# A Two-Helix Minibinder on GTP Pyrophosphokinase: Substitutions and Their Predicted Effects

The target is a bacterial GTP pyrophosphokinase, possibly one domain of it, from the enzyme family that makes the stringent-response signal (p)ppGpp. The binder is an 86-residue minibinder.

Target sequence: MSNLERAIILATRAHAGQIDRSGQPYILHPLRVMLKMSSEEARIVAVLHDVLEDTDVTAHDLAAEGFSEEIVEAVQAMSRQEDEDYEDFVLRAKQNSLARTVKMADIEDNMDPSRNVEPSEKDMERLSKYGKALDELMTETENAR

Starting binder sequence: MERLRRFLRELERLLEFYRRFLEWYPRLKEFAERWYRRKIERGEITEEVEERFRRYQRLLAEIEEHHMRFFRRRLEQILEEYEREQ

Predicted structure:
């Protein structure tokens, strides 16, 4: 079975050379999200949460590395599907307890504008979208009826 | 105690998140106001400009409302988790 150290190594290699909006190494974002988690499982999901969306790593690669089905499913729930609108994506992530926890911290990190230089119209739109997502993720999950 | 340390860590994280909001939110308001003032100064007030400015005001209100609601709900959650885990 794989572990946190292997997840950090995999994510660091997969994100190598990528930069964020402020020009910093992209890997710092998954690491900050990871450090906000309380369990090893949540830390693994957090550090891996963007590898399926932003790199060549696949769910098969994660399974082959020895990550559990629970971890792989949570990382998949963190990855937006083709043609999925953002609100539906948030609702889907909410249904997975590991992904829900990680997604809240992910959005929190994305909303930190201290790494942005100047405010813009794009920032207003992005922050409104994220605030709405946080509201949804904080709402209790209800059984369908 | 691990219970108390977790509580304090989560509370500090929430307070820092909200402190950062209070630093950047006025800058977003200022951007929207400057944008509109420049349109006035250039004599460029059209229905499209008015609609865009109204959209900025709605977005700013939504941002504030969601951040305040998140802070309130998260704080309550942190307090409840601490009380439940005695």
């Amino acid at each position: 079975m794989s572990n946190l150290e292997r997840a950090i190594i995999l994510a660091t290699r997969a994100h190598a050379g990528q930069i964020d909006r402020s020009g910093q190494p992209y890997i710092l974002h998954p690491l900050r999200v990871m450090l906000k988690m309380s369990s090893e499982e949540a830390r693994i999901v957090a550090v891996l949460h963007d590898v399926l969306e932003d790199t060549d790593v696949t769910a098969h690669d994660l399974a082959a590395e020895g990550f559990s089905e629970e971890i792989v499913e949570a990382v998949q729930a963190m990855s937006r599907q083709e043609d999925e609108d953002y609100e539906d994506f948030v609702l889907r992530a909410k249904q997975n307890s590991l992904a829900r926890t990680v997604k809240m911290a992910d959005i929190e990190d994305n909303m930190d504008p201290s790494r942005n230089v100047e405010p813009s119209e794009k920032d207003m739109e992005r922050l409104s979208k994220y605030g709405k997502a946080l509201d949804e993720l904080m709402t209790e999950t209800e059984n369908a009826r | 105690m691990e219970r108390l340390r977790r509580f304090l860590r989560e509370l500090e994280r929430l307070l820092e998140f909200y402190r950062r909001f209070l630093e950047w939110y006025p800058r977003l308001k200022e951007f929207a106001e400057r944008w509109y003032r420049r349109k006035i100064e250039r004599g460029e007030i059209t229905e499209e400009v008015e609609e865009r400015f109204r959209r900025y005001q709605r977005l700013l209100a939504e941002i504030e409302e969601h951040h305040m609601r998140f802070f309130r709900r998260r704080l309550e959650q942190i307090l409840e988790e601490y009380e439940r885990e005695q």

All structures here are models, and every effect on binding is a computed estimate that no experiment has tested.

The site on the target combines a greasy strip (Met111, Pro113, Pro119, Met124, Leu127, Leu134, Met138) with acidic residues (Glu108, Asp112, Glu121, Glu125, Asp135) and a few basic ones, including Lys36 and Lys132. Two binder helices cover it. In the starting model, helix 1 places Phe17, Trp24, Leu28 and Phe31 against the strip, while Arg13 and Arg20 pair with Glu108 and Asp112. Helix 2 adds Tyr56, Leu60, Ile63 and Phe70, with Arg52, Arg55 and Arg69 facing target acids.

Each mutant below is compared with the parent sequence, meaning the best design so far.

## Arg20Gln/His67Phe

Q: Position 20 lies on binder helix 1 and position 67 on helix 2. What happens when Arg20 becomes glutamine and His67 becomes phenylalanine?

A: The modelled interface improves, and this mutant becomes the parent sequence. Arg20 gives up its salt bridge with target Asp112, and Gln20 rests on Pro113 instead. His67 touches only Met111, whereas Phe67 also reaches Tyr130, Gly131 and Leu134. The larger nonpolar contact probably outweighs the lost ion pair, though the two substitutions are not separated.

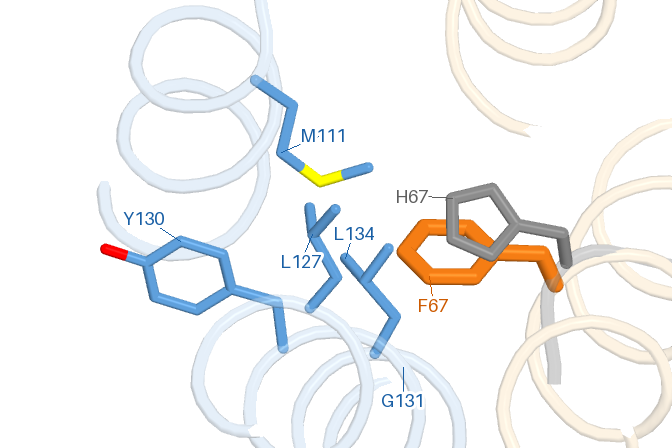
Close-up of His67Phe, old side chain gray and new one orange, with target residues Met111, Leu127, Tyr130, Gly131 and Leu134 in blue. Throughout, dashed lines are the polar contacts of just the one model drawn; the description keeps to bonds found in a majority of the models.

## Ile63Met/Phe67Tyr

Q: Both positions are on the inner face of helix 2. How does the mutant fare with methionine at 63 and tyrosine at 67?

A: Predicted affinity stays about the same, so the parent sequence is kept. Met63 holds the contacts Ile63 had with Met124, Leu127 and Ser128. Tyr67 hydrogen-bonds to the backbone of Leu127 and Gly131 but leaves Tyr130. Elsewhere, Arg55 loses its salt bridge with Glu121, and Glu62 its hydrogen bond to Ser128. Gains and losses plausibly cancel.

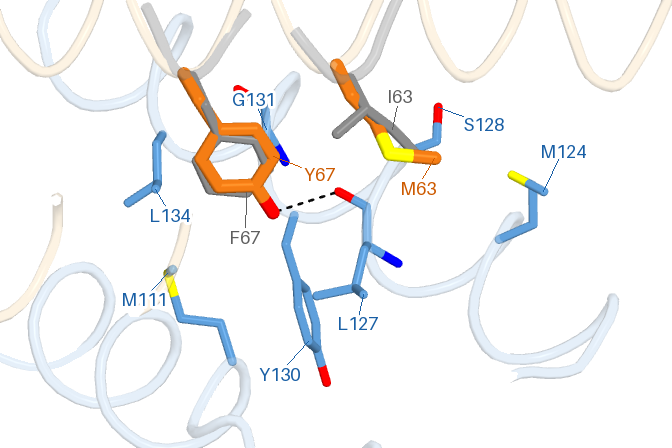
Close-up of Phe67Tyr and Ile63Met, with target residues Met111, Met124, Leu127, Ser128, Tyr130, Gly131 and Leu134.

## Phe17Lys/Arg69Tyr

Q: Here a helix 1 aromatic becomes a lysine, and a helix 2 arginine becomes a tyrosine. What does the pair do?

A: It is predicted to destabilize the complex severely, and the parent sequence stands. Phe17 sits on Glu108, Met111 and Leu134; Lys17 ends up near target Lys36, a like charge. Tyr69 still touches Asp135 but cannot keep Arg69's salt bridge with it. The binder also shifts, and Arg13 loses its links to Glu108 and the Lys36 backbone. Charge repulsion is a likely contributor, but the substitutions share the blame.

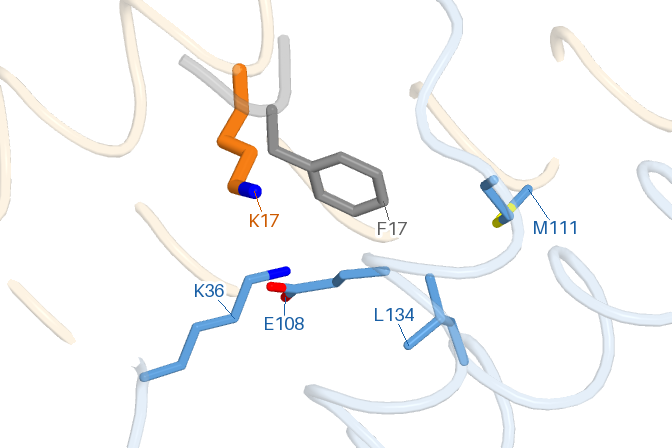
Close-up of Phe17Lys, with target residues Lys36, Glu108, Met111 and Leu134.

## Arg13Leu/Arg34Val/Phe67His/Arg73Ala

Q: Two substitutions fall on each helix, and one of them restores the original histidine at 67. Does the mutant hold together?

A: The modelled interface deteriorates drastically, to the point where no binding arrangement can be trusted, and the mutant is dropped. In the parent sequence, Arg13 pairs with Glu108 and bonds to the Lys36 backbone, and Phe67 covers Met111, Tyr130, Gly131 and Leu134. Arg73 only grazes the target, and Arg34 has no lasting contact. Losing the charge at 13 and the aromatic surface at 67 may both hurt, but four simultaneous changes cannot be untangled.

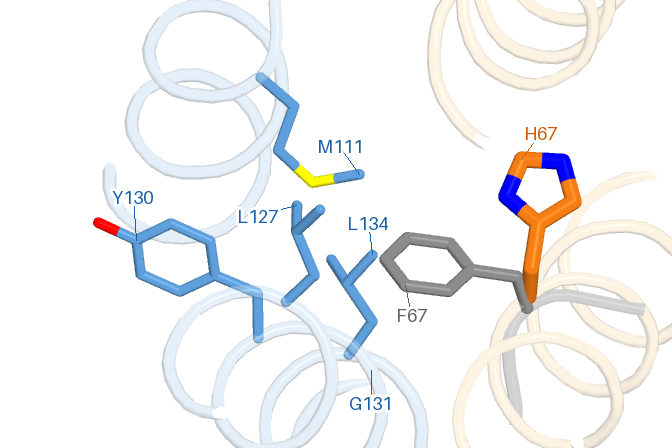
Close-up of Phe67His, with the variant laid onto the earlier design's pose and target residues Met111, Leu127, Tyr130, Gly131 and Leu134.

## Arg55Tyr

Q: Arg55 is on helix 2, facing an acidic patch of the target. What if it becomes a neutral tyrosine?

A: The mutant is predicted to bind more tightly, and it becomes the parent sequence. Arg55 makes salt bridges with Glu121 and Glu125, while Tyr55 makes a hydrogen bond to Glu125. A tyrosine can evidently serve an acidic neighbour without a full charge. Arg73 also settles on Met138. The contact list alone does not show why this beats two salt bridges, but the substitution was made alone, so the gain belongs to it.

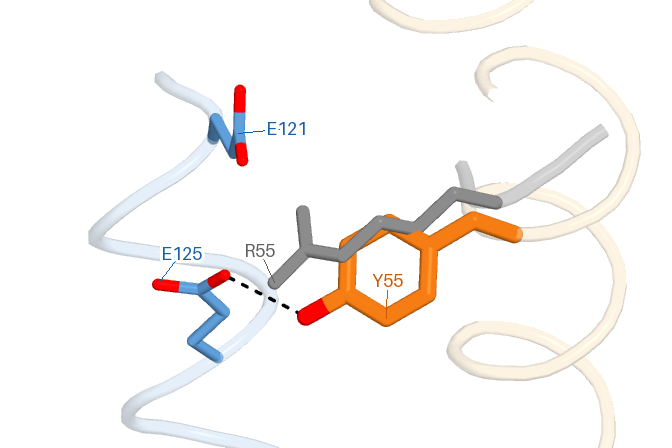
Close-up of Arg55Tyr, with target residues Glu121 and Glu125.

## Gln20Met/Leu28Phe/Phe31Tyr/Arg73Lys

Q: Three of these substitutions are on helix 1 and one is on helix 2. What is their combined effect?

A: No real change in affinity is predicted, and the parent sequence remains. Met20 adds Asp112 to the existing Pro113 contact. Phe28 keeps Met124 and Leu127 and extends to Pro119 and Asp123. Tyr31 stays on Pro119, Ser120 and Met124 but leaves Glu121. Lys73 keeps Met138 and adds a salt bridge with Asp135 and a hydrogen bond to Thr139. Why these additions bring no net gain is not clear from the contacts.

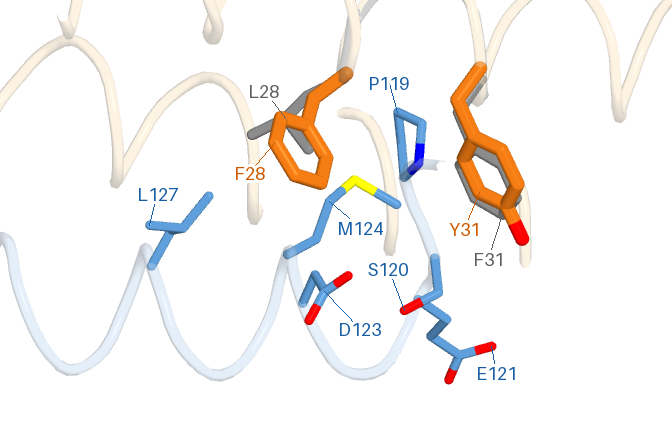
Close-up of Phe31Tyr and Leu28Phe, with target residues Pro119, Ser120, Glu121, Asp123, Met124 and Leu127.

## Phe31Leu/Glu62Arg

Q: Leucine replaces an aromatic on helix 1, and an acid on helix 2 changes sign. Does the binding arrangement survive?

A: It does not: the mutant is expected to reduce affinity greatly, with the binder modelled in a different pose, and the parent sequence stays. Phe31 had covered Pro119, Ser120, Glu121 and Met124; Leu31 now meets Asp135 and Met138. Glu62 had bonded to Ser128 and paired with Lys132; Arg62 instead pairs with Asp112 and touches Pro113. Positive charge at 62 would suit the Lys132 neighbourhood poorly, a probable factor, though the pair is not resolved.

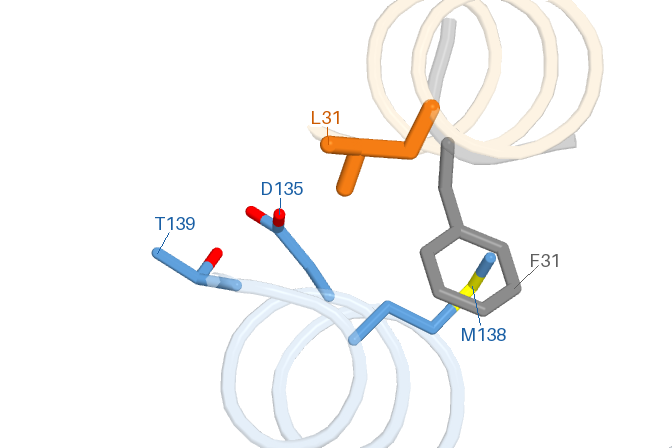
Close-up of Phe31Leu, with the old binder laid onto the new pose and target residues Asp135, Met138 and Thr139.

## Arg73Lys

Q: Position 73 lies toward the far end of helix 2. What does a lysine do there by itself?

A: The modelled affinity hardly moves, so the parent sequence is retained. Lys73 keeps Arg73's contact with Met138 while gaining a salt bridge with Asp135 and a hydrogen bond to Thr139, and Arg13 newly touches Glu108. One basic residue replaces another, which may be why the effect is so small despite the longer contact list.

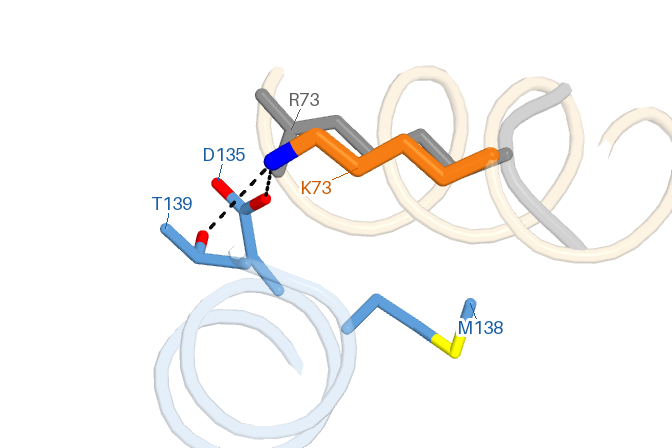
Close-up of Arg73Lys, with target residues Asp135, Met138 and Thr139.

## Arg27Leu/Arg74Tyr

Q: One arginine is taken from each helix, leaving leucine at 27 and tyrosine at 74. What is the result?

A: Binding is predicted to be much as before, and the parent sequence is unchanged. Arg27 has only marginal contact with Asn116 and Pro119 in this model, and Leu27 sits on Pro119. Tyr74 keeps Met138 and adds Met104, while Phe67 loses Tyr130. Neither arginine had a strong polar link to lose, which fits the flat outcome.

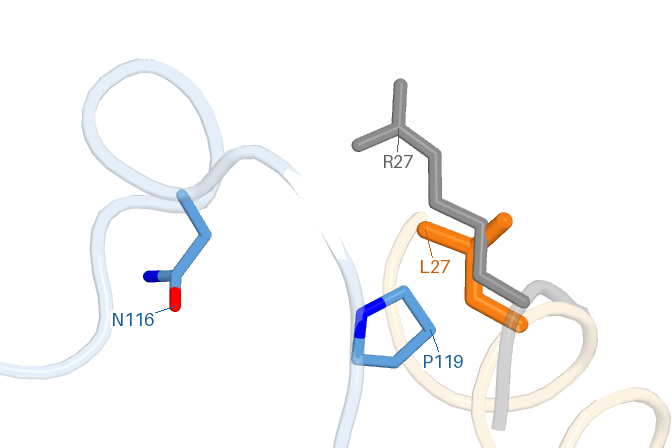
Close-up of Arg27Leu, with target residues Asn116 and Pro119.

## Phe31Tyr

Q: This single substitution adds a hydroxyl to the helix 1 aromatic at position 31. Does it matter?

A: Barely, if at all: predicted affinity is level with that of the parent sequence, which is kept. Tyr31 retains Pro119, Ser120 and Met124 and loses only Glu121. Since the aromatic ring is preserved, most of the nonpolar contact probably is too.

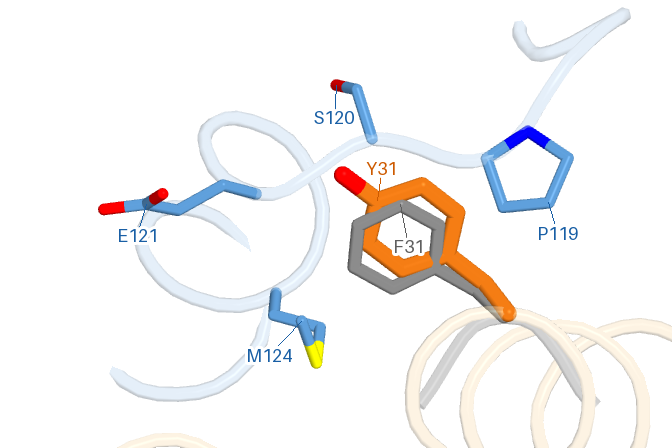
Close-up of Phe31Tyr, with target residues Pro119, Ser120, Glu121 and Met124.

## Phe17Leu/Phe67Tyr/Phe70Tyr/Arg74Lys

Q: Three aromatics and one arginine change together, each to a related residue. Where does that leave the complex?

A: It is predicted to be about as stable as before, and the parent sequence holds its place. Leu17 keeps Glu108 and Met111 but loses Leu134. Tyr67 gains hydrogen bonds to the backbone of Leu127 and Gly131 while leaving Leu134. Tyr70 stays on Leu134 and Met138 and adds a hydrogen bond to Glu108. Lys74 still meets Met138. New polar links may offset the reduced nonpolar contact.

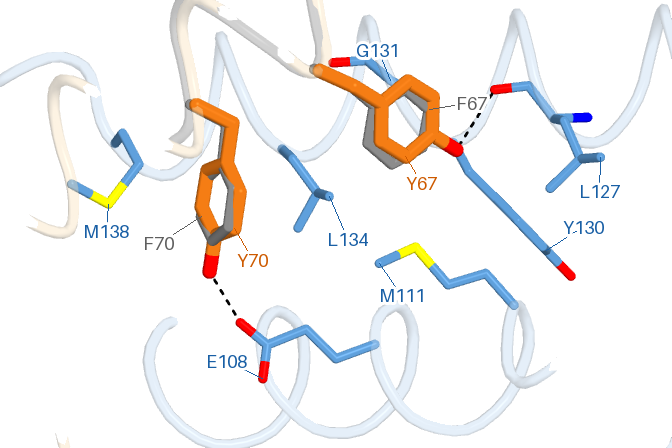
Close-up of Phe67Tyr and Phe70Tyr, with target residues Glu108, Met111, Leu127, Tyr130, Gly131, Leu134 and Met138.

## Leu28Tyr/Phe31Leu

Q: Here the aromatic at 31 is lost while one appears at 28, a turn earlier on helix 1. Is the exchange even?

A: Roughly so: the model shows no clear shift in affinity, and the mutant is not carried forward. Tyr28 keeps Met124 and Leu127, adds Pro119 and Asp123, and hydrogen-bonds to Asp123. Leu31 retains Pro119 and Ser120 but loses Glu121 and Met124. The broader contact at 28 may compensate for the smaller side chain at 31.

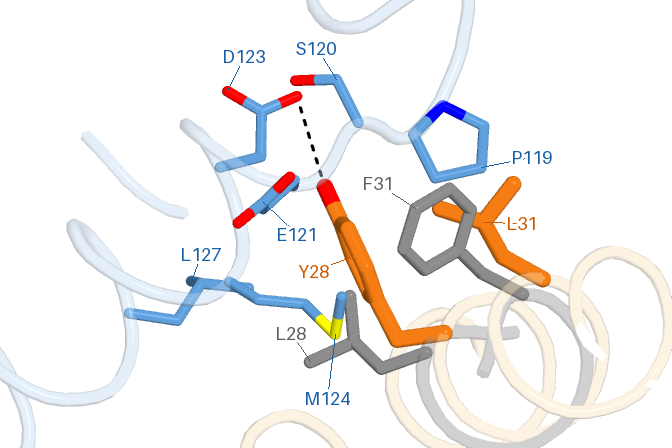
Close-up of Leu28Tyr and Phe31Leu, with target residues Pro119, Ser120, Glu121, Asp123, Met124 and Leu127.

## Arg73Lys/Glu83Arg

Q: Lysine at 73 returns, now joined by a charge reversal at 83 near the end of helix 2. Does the partner change the picture?

A: Predicted affinity increases, and this mutant becomes the parent sequence. Lys73 again meets Met138, Asp135 and Thr139, as it does alone, where the effect was flat. The gain therefore seems to depend on Glu83Arg, yet neither Glu83 nor Arg83 makes a steady contact with the target. Longer-range attraction to the acidic site is possible, but the contacts do not demonstrate it.

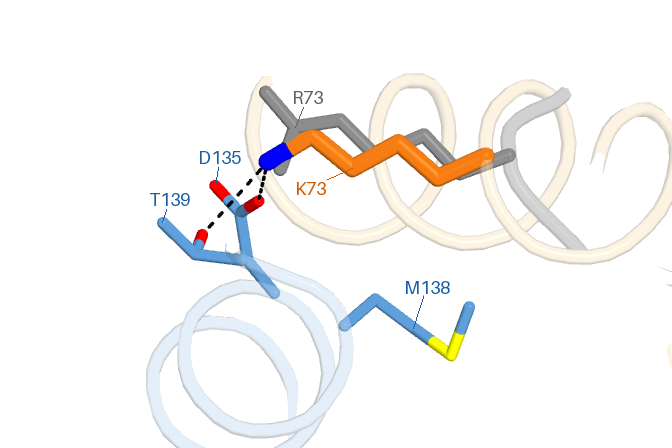
Close-up of Arg73Lys, with target residues Asp135, Met138 and Thr139.

## Leu15Ala/Phe21Tyr/Ile40Ala/Glu85Ala

Q: None of these four positions, three on helix 1 and one on helix 2, steadily touches the target. Can changing them matter?

A: The mutant is predicted to stabilize the complex further, and it becomes the parent sequence. The four new side chains make no steady target contact either. Nearby, Glu23 and Trp24 now rest on Pro113, and Trp24 trades its side-chain packing on Met111 for a hydrogen bond to that residue's backbone. Any effect must be indirect, and the contacts do not say which substitution is responsible.

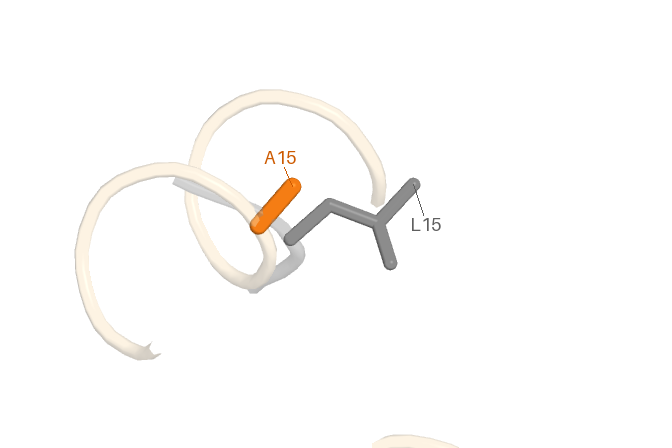
Close-up of Leu15Ala, where no target residue is close enough to be drawn.

## Glu23Trp/Arg27Phe

Q: Two charged helix 1 residues become large aromatics. Does more ring surface help here?

A: This mutant is predicted to bind more weakly, so the parent sequence stays. Trp23 touches Pro113, just as Glu23 did. Arg27 now hydrogen-bonds to both the side chain and backbone of Asn116 and lies on Pro119; Phe27 keeps only Pro119. The lost polar links are the likeliest cause, whereas the earlier leucine replaced an arginine that had scarcely engaged Asn116.

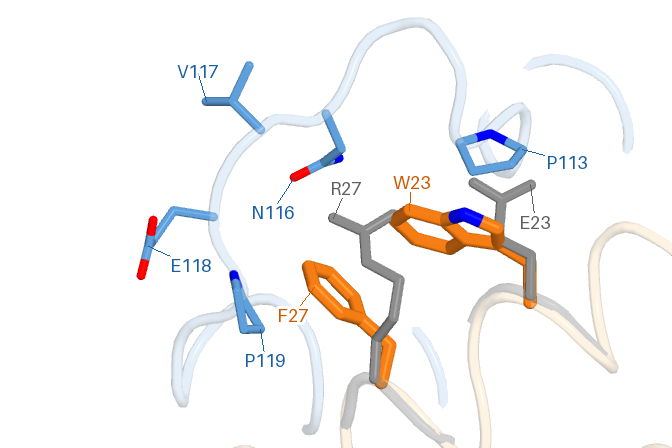
Close-up of Arg27Phe and Glu23Trp, with target residues Pro113, Asn116, Val117, Glu118 and Pro119.

## Phe17Ala/Phe70Tyr

Q: Position 17 shrinks to alanine while position 70 gains a hydroxyl. What is the balance?

A: The computed affinity is about the same, and the parent sequence is kept. Ala17 retains Glu108 but loses Met111 and Leu134. Tyr70 holds Leu134 and Met138 and adds a hydrogen bond to Glu108. Gln20 picks up Met111, while Arg13 loses its bond to the Lys36 backbone. Tyr70 may cover part of the loss at 17, but the pair does not prove it.

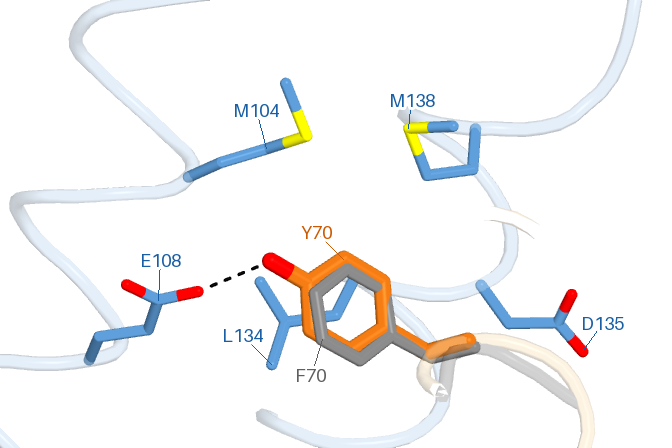
Close-up of Phe70Tyr, with target residues Met104, Glu108, Leu134, Asp135 and Met138.

## The resulting design

The best design overall is the Leu15Ala/Phe21Tyr/Ile40Ala/Glu85Ala mutant, which also carries Arg20Gln, His67Phe, Arg55Tyr, Arg73Lys and Glu83Arg. It is predicted to bind far more tightly than the starting design.

Final binder sequence: MERLRRFLRELERLAEFYRQYLEWYPRLKEFAERWYRRKAERGEITEEVEERFRYYQRLLAEIEEHFMRFFRKRLEQILEEYRRAQ

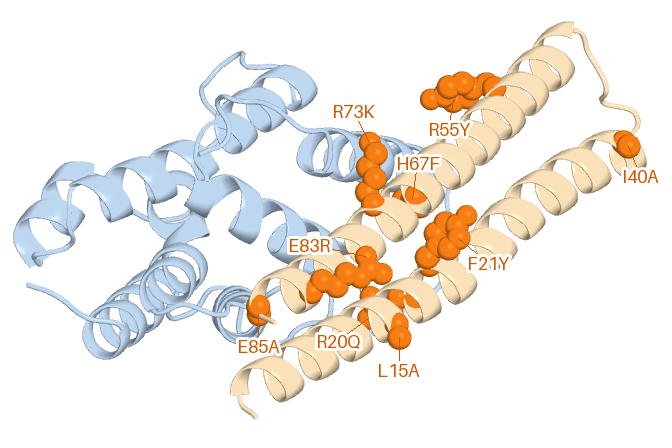
The whole final complex, target pale blue and binder pale orange, with side chains that differ from the start shown as orange spheres.

## What this target wants from a binder

The predictions favor a nonpolar core across both helices. Position 67 suits phenylalanine or tyrosine over Met111, Gly131 and their neighbours, and position 70 accepts either aromatic against Leu134 and Met138. Position 63 takes isoleucine or methionine, and position 28 takes leucine or a larger aromatic. At 31, phenylalanine and tyrosine are equivalent, while leucine's results depend on its partners. Position 17 tolerates leucine or alanine, at least alongside Tyr70.

Around this core, polar groups should match their neighbours. Tyrosine at 55 is the clearest single gain, beside Glu125. Arginine at 27 is worth keeping when it engages Asn116. Arg13 near Glu108, Arg69 near Asp135 and Glu62 near Lys132 look valuable, though each was replaced only in combination. Lysine and arginine perform alike at 73.

What to avoid, on these predictions, is positive charge at 17 near Lys36 or at 62 near Lys132, with the caveat that both were tested in pairs. Added aromatic surface is no remedy where it costs a polar link, as at 27. Finally, positions 15, 21, 40, 83 and 85 suggest that residues outside the interface can matter, for reasons the contacts leave open.